Interviewer: The target is a GAF domain-containing protein from Pseudonocardia halophobica.

Its sequence is: MRGRVGELAATRAWLRTRVDNQVDRTLRTLLSSTTETLAVASATAASVRMLSEDDALLLPVAAHHPDPHLRSKIASVMDRTAPRPRSGIWRPVVDCRRAVRLRIDRDRLPPEASPEQREFLLHYPLTAMLGVPLEHEGRLVGGASLVRFSVDMAFTDDDEALLYDFAARVAPLLGILRQVSARTTSGP

The starting minibinder is: MKKLFDFLDTLKIVLKLIAKDPEKFAELFPKTVEKFVKIRKESDEDDVKEKYDKLLKEFEKEIKK

Backbone model:
């Protein structure tokens, strides 16, 4: 009896791991494609970040800029995980669950910028940021953003409404990805 | 963006089926997403929704076999 129960449990664990891996990869592909569509439609950079399941880390999920030159330059920053207390300009989204709109001037960086964000802003001509919370089933699961480079135009109420509509569709996908990613990266 | 949002709204329903047949889901879901990416890149806006709806119905049918 014990051996049969152990074999069944091992088989179910293997099957769940295979499904979790496929769902993880597929969701990241889907999120990447939808974030690219948003970025192109908005003529901006767009990004999606996810809170780890323990809510301690802000993880990169997807980012895109329509300009390939900028895309390659910002990739190393976009792939960074940040501890939640170091969310910097994301604080209204992750701490207060409200939208943030910033106009950014390299001569007057936002005081809330983290040291890492400050270093990025000094090297890249980011001029505006709009971020919104991703919420699913009453929980904050991440954030989505639009970012302008080189173009000095503030984001509008229409831009924010679009990003909220995007966020409403993406947040449930992140809910699944959070759970699946925690299981596949945590091991046993 | 409306047609993309409609697809994502419908896809949430399909994702709820993952528990019923996880092995079949794992084989079919990546192919469905790959086709979605192709439709987005290659179709004009007027017929994209119809193609997405057809794709999701085919996926649901395959899962329920």

Designer: All structures and binding effects here are computed predictions, not measurements.

Interviewer: The first round puts tyrosine in place of the binder's Val33. What happens?

Designer: The calculation strongly disfavors it. Val33, on the binder's second helix, rests against the target's Thr26 and Leu30. With tyrosine, no reliable complex emerges, perhaps because the ring needs more room than this spot offers.

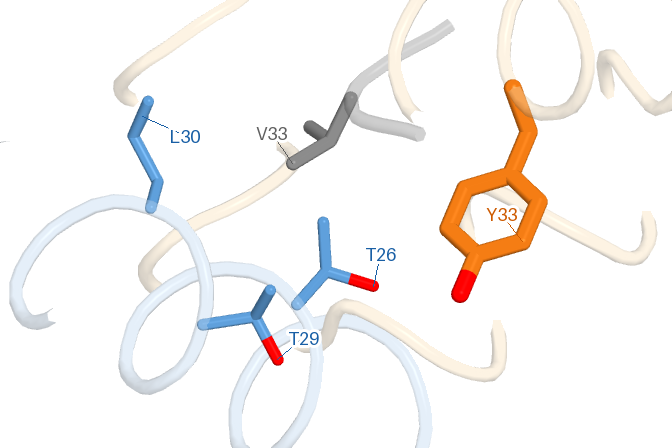
Tyrosine in place of Val33, overlaid on the earlier pose near target Thr26, Thr29 and Leu30, with the old side chain gray, the new one orange and target residues blue. The close-ups each come from a single predicted structure, whose polar contacts are dashed; a bond that most other predictions lack is treated as absent in the text.

Interviewer: What about leucine in place of Arg40, on the same helix?

Designer: That is predicted to bind much better, and it becomes the template. Arginine hydrogen-bonds to the target's Ser33 and Thr37, whereas leucine nestles against Thr34 and Thr37. The binder's first helix also gains contacts: Leu4 with target Leu38, Phe7 with Thr34, and Leu8 with Phe166. A compact nonpolar side chain may let both helices settle more closely.

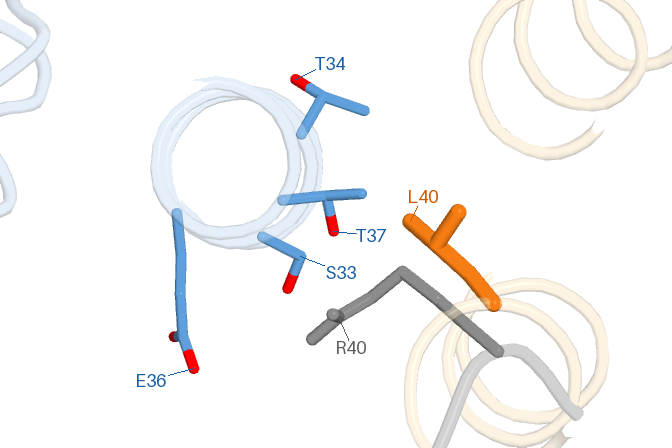
Leucine in place of Arg40, with target Ser33, Thr34, Glu36 and Thr37.

Interviewer: And serine in place of the binder's Phe29?

Designer: The predicted effect is strongly negative. The ring lies against the target's Thr26 and Leu27. Serine keeps Thr26 and hydrogen-bonds to it, but loses Leu27, and contacts shift elsewhere. The new bond apparently cannot replace a broad hydrophobic surface.

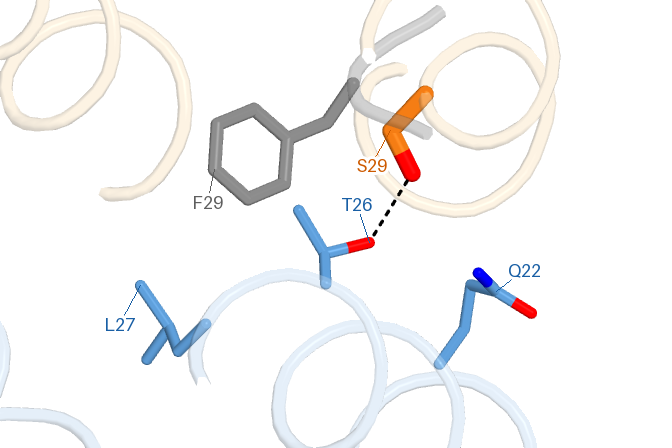
Serine in place of Phe29, with target Gln22, Thr26 and Leu27.

Interviewer: Next come aspartate in place of Met1 and glutamine in place of Asp9.

Designer: The pair is predicted to be very harmful. Met1, at the binder's tip, covers the target's Leu38, Ala41 and Leu162, while Asp9 forms a salt bridge with Arg169. The variant has no dependable placement. Putting charge on a greasy patch or removing the charge pairing could each be responsible.

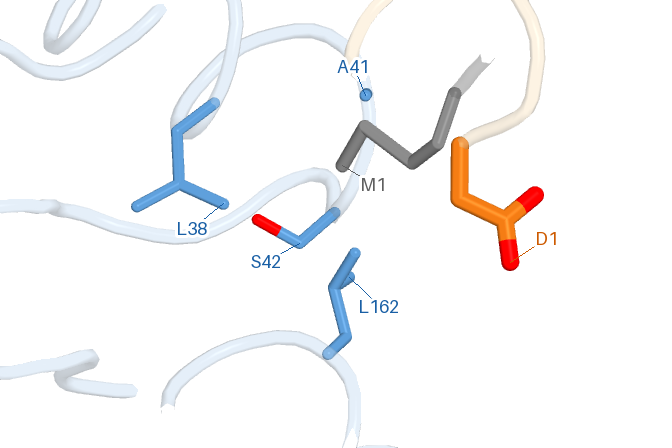
Aspartate in place of Met1, with target Leu38, Ala41, Ser42 and Leu162.

Interviewer: How about isoleucine in place of Val33, with phenylalanine in place of Leu40?

Designer: That is predicted to bind far worse. Isoleucine keeps the target's Thr26 but loses Leu30, and phenylalanine keeps Thr37 but loses Thr34. The added bulk may hold the helices apart, though this round cannot divide the blame.

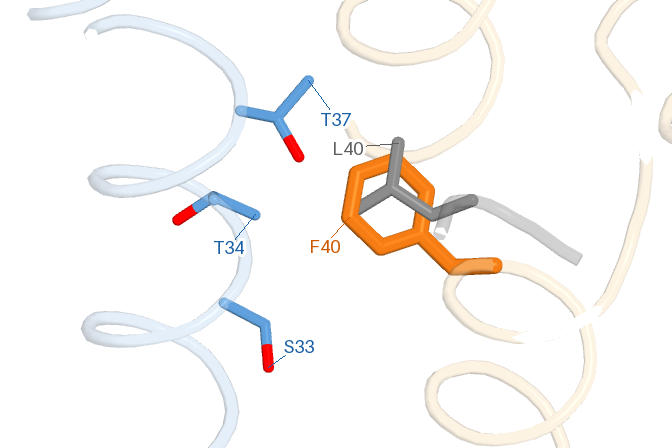
Phenylalanine in place of Leu40, with target Ser33, Thr34 and Thr37.

Interviewer: What does asparagine in place of Phe5 do?

Designer: It is heavily disfavored by the calculation. Phe5, on the binder's first helix, sits among the target's Leu162, Asp165, Phe166 and Arg169. With asparagine, the binding arrangement becomes uncertain. A small polar amide probably cannot cover the same surface.

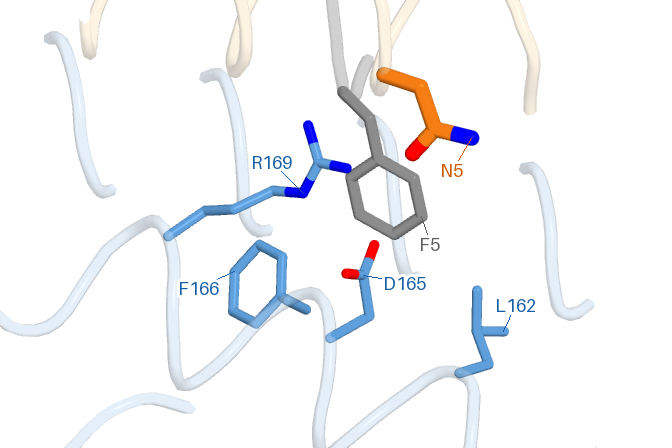
Asparagine in place of Phe5, with target Leu162, Asp165, Phe166 and Arg169.

Interviewer: Suppose we take valine in place of Phe25 and histidine in place of Leu40.

Designer: The predicted effect is very negative. Valine gives up the ring's contact with target Val23. Histidine hydrogen-bonds to Thr37 but leaves Thr34, and the salt bridge from binder Lys41 to target Glu36 disappears. Either swap could account for the decline.

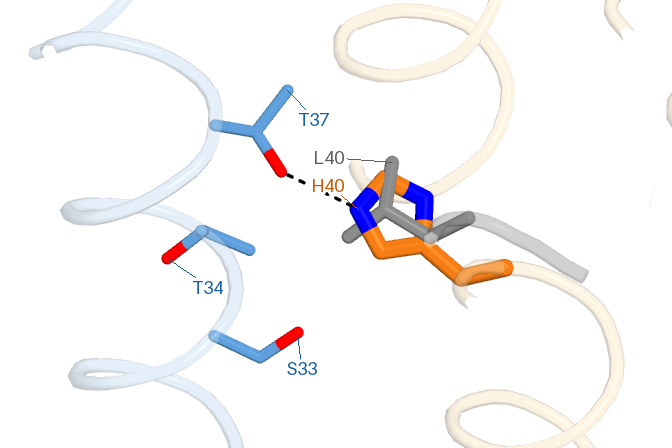
Histidine in place of Leu40, with target Ser33, Thr34 and Thr37.

Interviewer: And methionine in place of Leu4, with tyrosine in place of Phe29?

Designer: Together they are predicted to be very harmful. Leu4 fits among the target's Thr34, Thr37, Leu38 and Phe166, and Phe29 meets Thr26 and Leu27. The variant cannot be placed with confidence. A more flexible chain or an added hydroxyl might upset these fits, but neither is isolated.

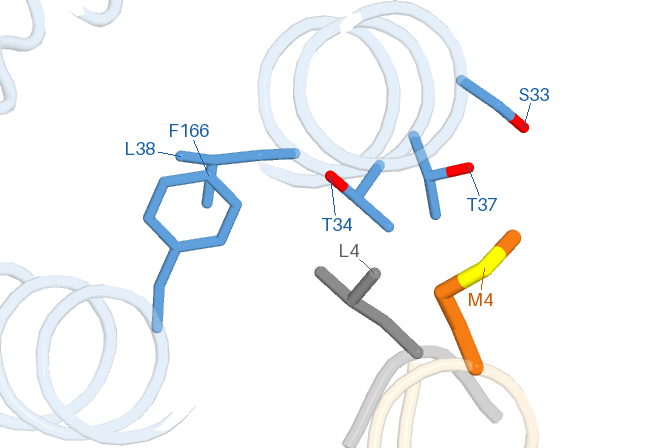
Methionine in place of Leu4, with target Ser33, Thr34, Thr37, Leu38 and Phe166.

Interviewer: What about phenylalanine in place of Leu40 on its own?

Designer: It is predicted to bind much worse. The ring again meets target Thr37 without Thr34. Binder Val37 also loses target Ser33, and Lys41 loses its salt bridge. Being hydrophobic is evidently not enough here, so shape probably matters too.

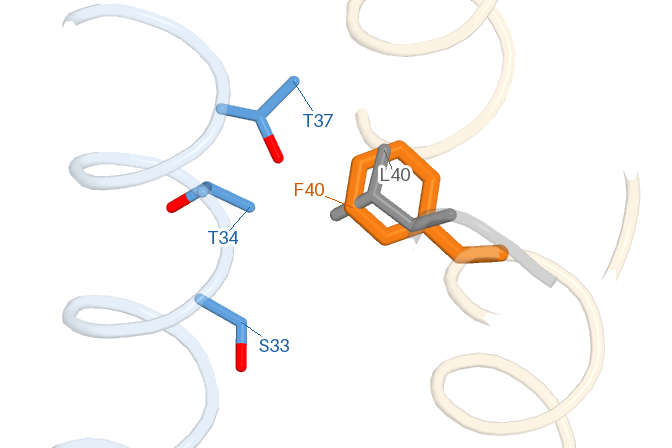
Phenylalanine alone in place of Leu40, with target Ser33, Thr34 and Thr37.

Interviewer: And lysine in place of Leu40?

Designer: The calculation disfavors it by a wide margin. Lysine only grazes the target's Ser33 and Thr37, while binder Leu4 loses Leu38 and Leu8 loses Phe166. Those contacts arrived when leucine replaced arginine, suggesting that a long, charged side chain here loosens the neighboring helix.

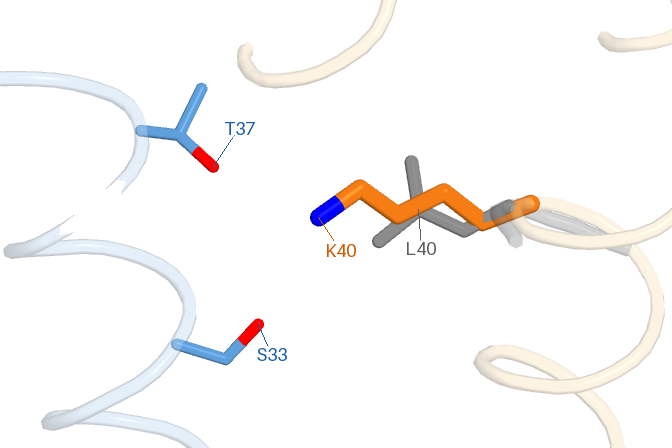
Lysine in place of Leu40, with the old binder overlaid on the new pose near target Ser33 and Thr37.

Interviewer: Now glycine in place of Pro30 and aspartate in place of Leu40.

Designer: The predicted effect is strongly negative. Pro30 only brushes target Thr26, whereas Leu40 sits against Thr34 and Thr37. No convincing complex is found. Aspartate may remove useful nonpolar contact, and glycine may loosen the helix, but their effects cannot be separated.

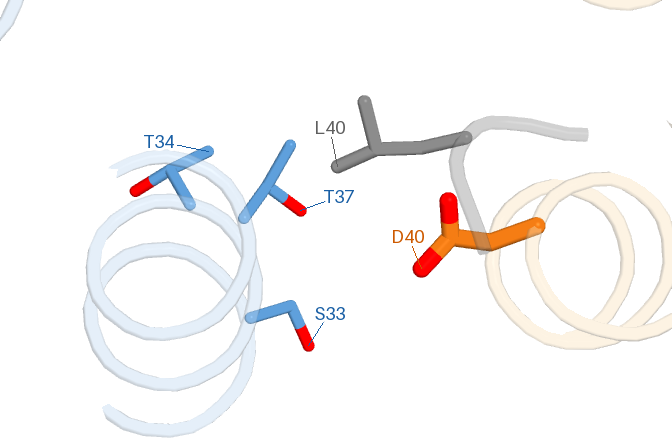
Aspartate in place of Leu40, overlaid on the earlier pose near target Ser33, Thr34 and Thr37.

Interviewer: What follows from glutamate in place of Phe5 and tryptophan in place of Leu15?

Designer: That variant is predicted to bind far worse, and its position is unresolved. It removes the ring beside the target's Leu162 and Phe166, and adds bulk where Leu15 lightly meets Leu173 and Ile176. The asparagine round makes losing Phe5 a plausible cause, although tryptophan may contribute.

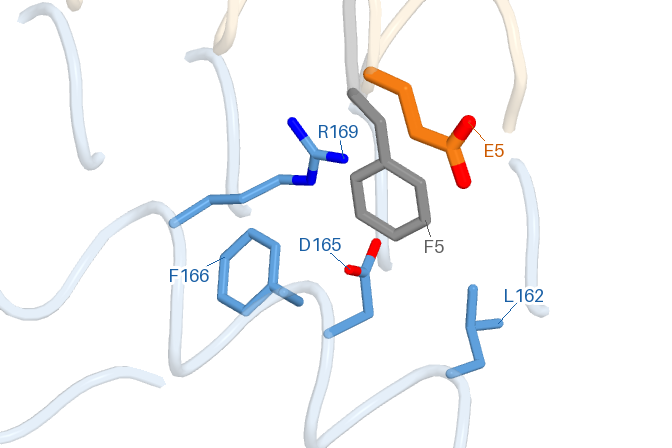
Glutamate in place of Phe5, with target Leu162, Asp165, Phe166 and Arg169.

Interviewer: How does phenylalanine in place of the binder's Ala26 fare?

Designer: It is predicted to be very harmful. Alanine skims the target's Val19 and Gln22. The ring makes fuller contact, with Val19 and Val23, but binder Phe25 loses Val23. It may displace its neighbor, though the contacts do not fully explain so large a drop.

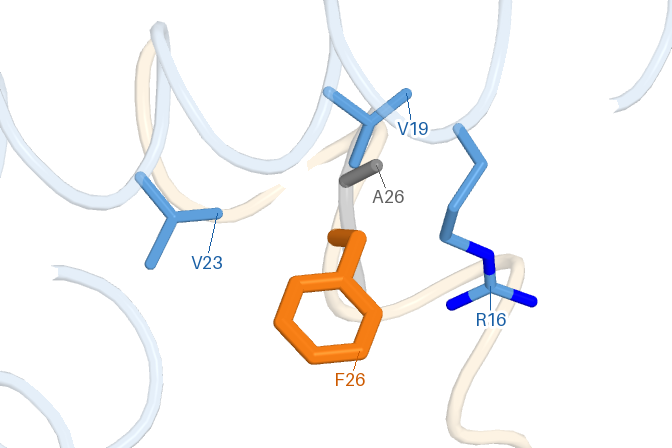
Phenylalanine in place of Ala26, with the old binder overlaid on the new pose near target Arg16, Val19 and Val23.

Interviewer: Then threonine in place of Leu11, with glutamate in place of Pro30?

Designer: The pair is predicted to bind better, and both swaps enter the template. Threonine keeps leucine's contact with target Leu30. Glutamate trades proline's light touch on Thr26 for a salt bridge with Arg25. Binder Glu23 gains target Val19, while Phe25 loses Val23 and Leu40 loses Thr34. The salt bridge is an appealing explanation, but neither swap appears alone.

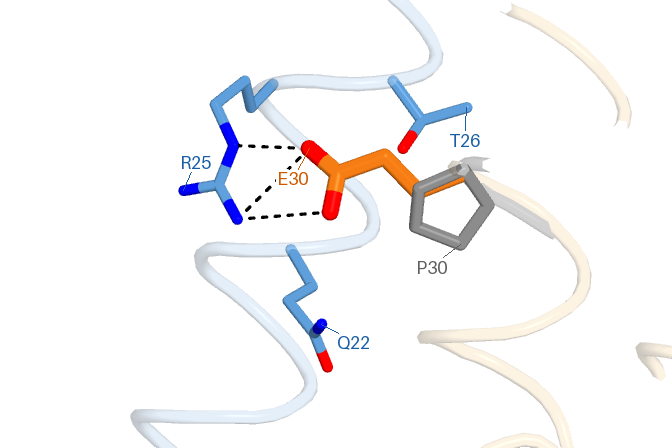
Glutamate in place of Pro30, with target Gln22, Arg25 and Thr26.

Interviewer: What about methionine in place of Leu8 and phenylalanine in place of Ala26?

Designer: The calculation strongly disfavors them. Leu8 sits among the target's Thr34, Phe166, Arg169 and Val170, and Ala26 now meets Gln22. The variant yields no trustworthy pose. That phenylalanine already fared badly on the previous template, so methionine's share is unclear.

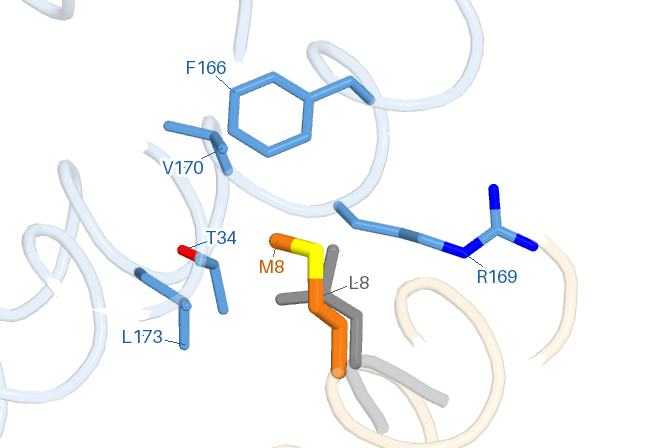
Methionine in place of Leu8, with target Thr34, Phe166, Arg169, Val170 and Leu173.

Interviewer: And isoleucine in place of the binder's Leu17?

Designer: It is predicted to be harmless, with about the same result, so the template keeps leucine. Neither side chain, here on the first helix, makes lasting contact with the target, which may be why the exchange matters little.

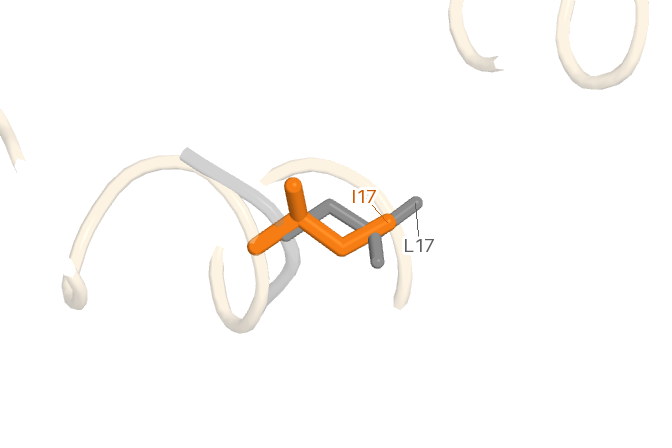
Isoleucine in place of Leu17, with no target residue close enough to draw.

Interviewer: What if isoleucine in place of Leu17 comes with leucine in place of Lys35?

Designer: Then the predicted effect is strongly negative. Neither binder position engages the target steadily, before or after, so the contacts offer no explanation. Since isoleucine alone is neutral, suspicion falls on the swap at Lys35, or on the combination.

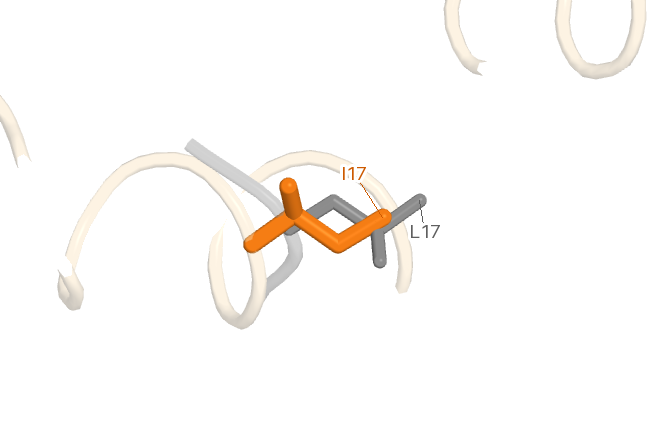
Isoleucine in place of Leu17 in the double swap, with no target residue close enough to draw.

Interviewer: And glycine in place of the binder's Val37?

Designer: It is predicted to bind much worse. Valine rests on target Ser33, and glycine loses that contact. Binder Lys41 also lets go of Ser33, and Leu8 of Val170. Removing the side chain probably leaves a gap and makes the helix more flexible.

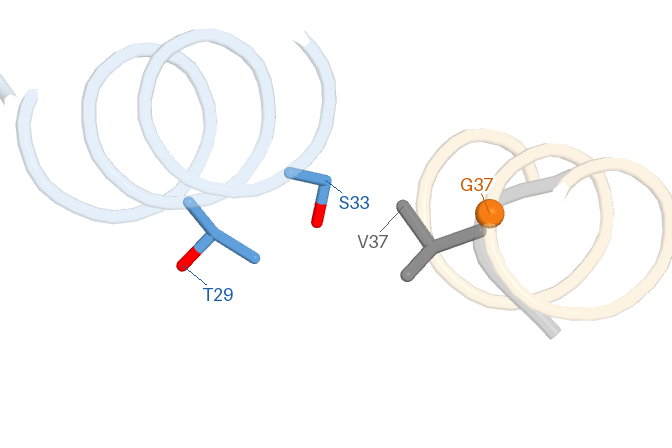
Glycine in place of Val37, with target Thr29 and Ser33.

Interviewer: Which design comes out best overall?

Designer: The one with leucine in place of Arg40, threonine in place of Leu11 and glutamate in place of Pro30. It is predicted to bind far better than the start, with a confidently modelled interface.

Its sequence is: MKKLFDFLDTTKIVLKLIAKDPEKFAELFEKTVEKFVKILKESDEDDVKEKYDKLLKEFEKEIKK

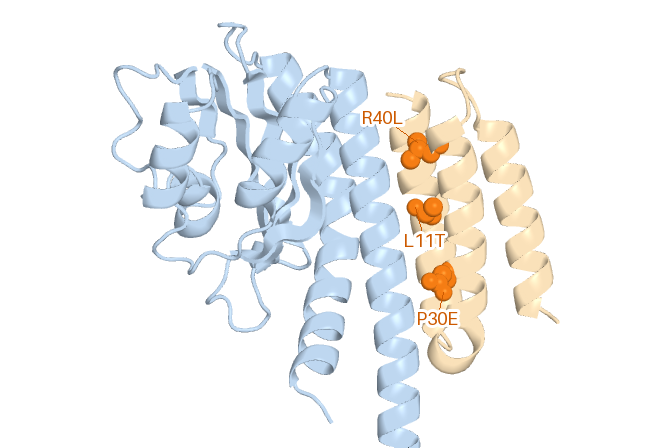
The whole final complex, with the target pale blue, the binder pale orange and the side chains that differ from the start as orange spheres.

Interviewer: So what does this target want from a binder?

Designer: The predictions favor closely fitted nonpolar side chains along its helices. The binder's Met1, Leu4, Phe5, Phe7 and Leu8 cover the patch around target Thr34, Leu38, Leu162 and Phe166, with the clearest evidence for keeping the ring of Phe5. The second helix does best with aromatic Phe29, small Ala26, compact Val33 and Val37, and leucine at position 40, beside target Ser33 and Thr37.

Around that core, the best model pairs opposite charges: binder Asp9 with target Arg169, Glu30 with Arg25, and Lys41 with Glu36, though no pairing is tested alone.

The predictions argue against large rings at binder positions 26, 33 and 40, charge at 40, small polar replacements for Phe5 or Phe29, and glycine at 37. They also suggest leaving Lys35 alone, even though it makes no steady contact with the target.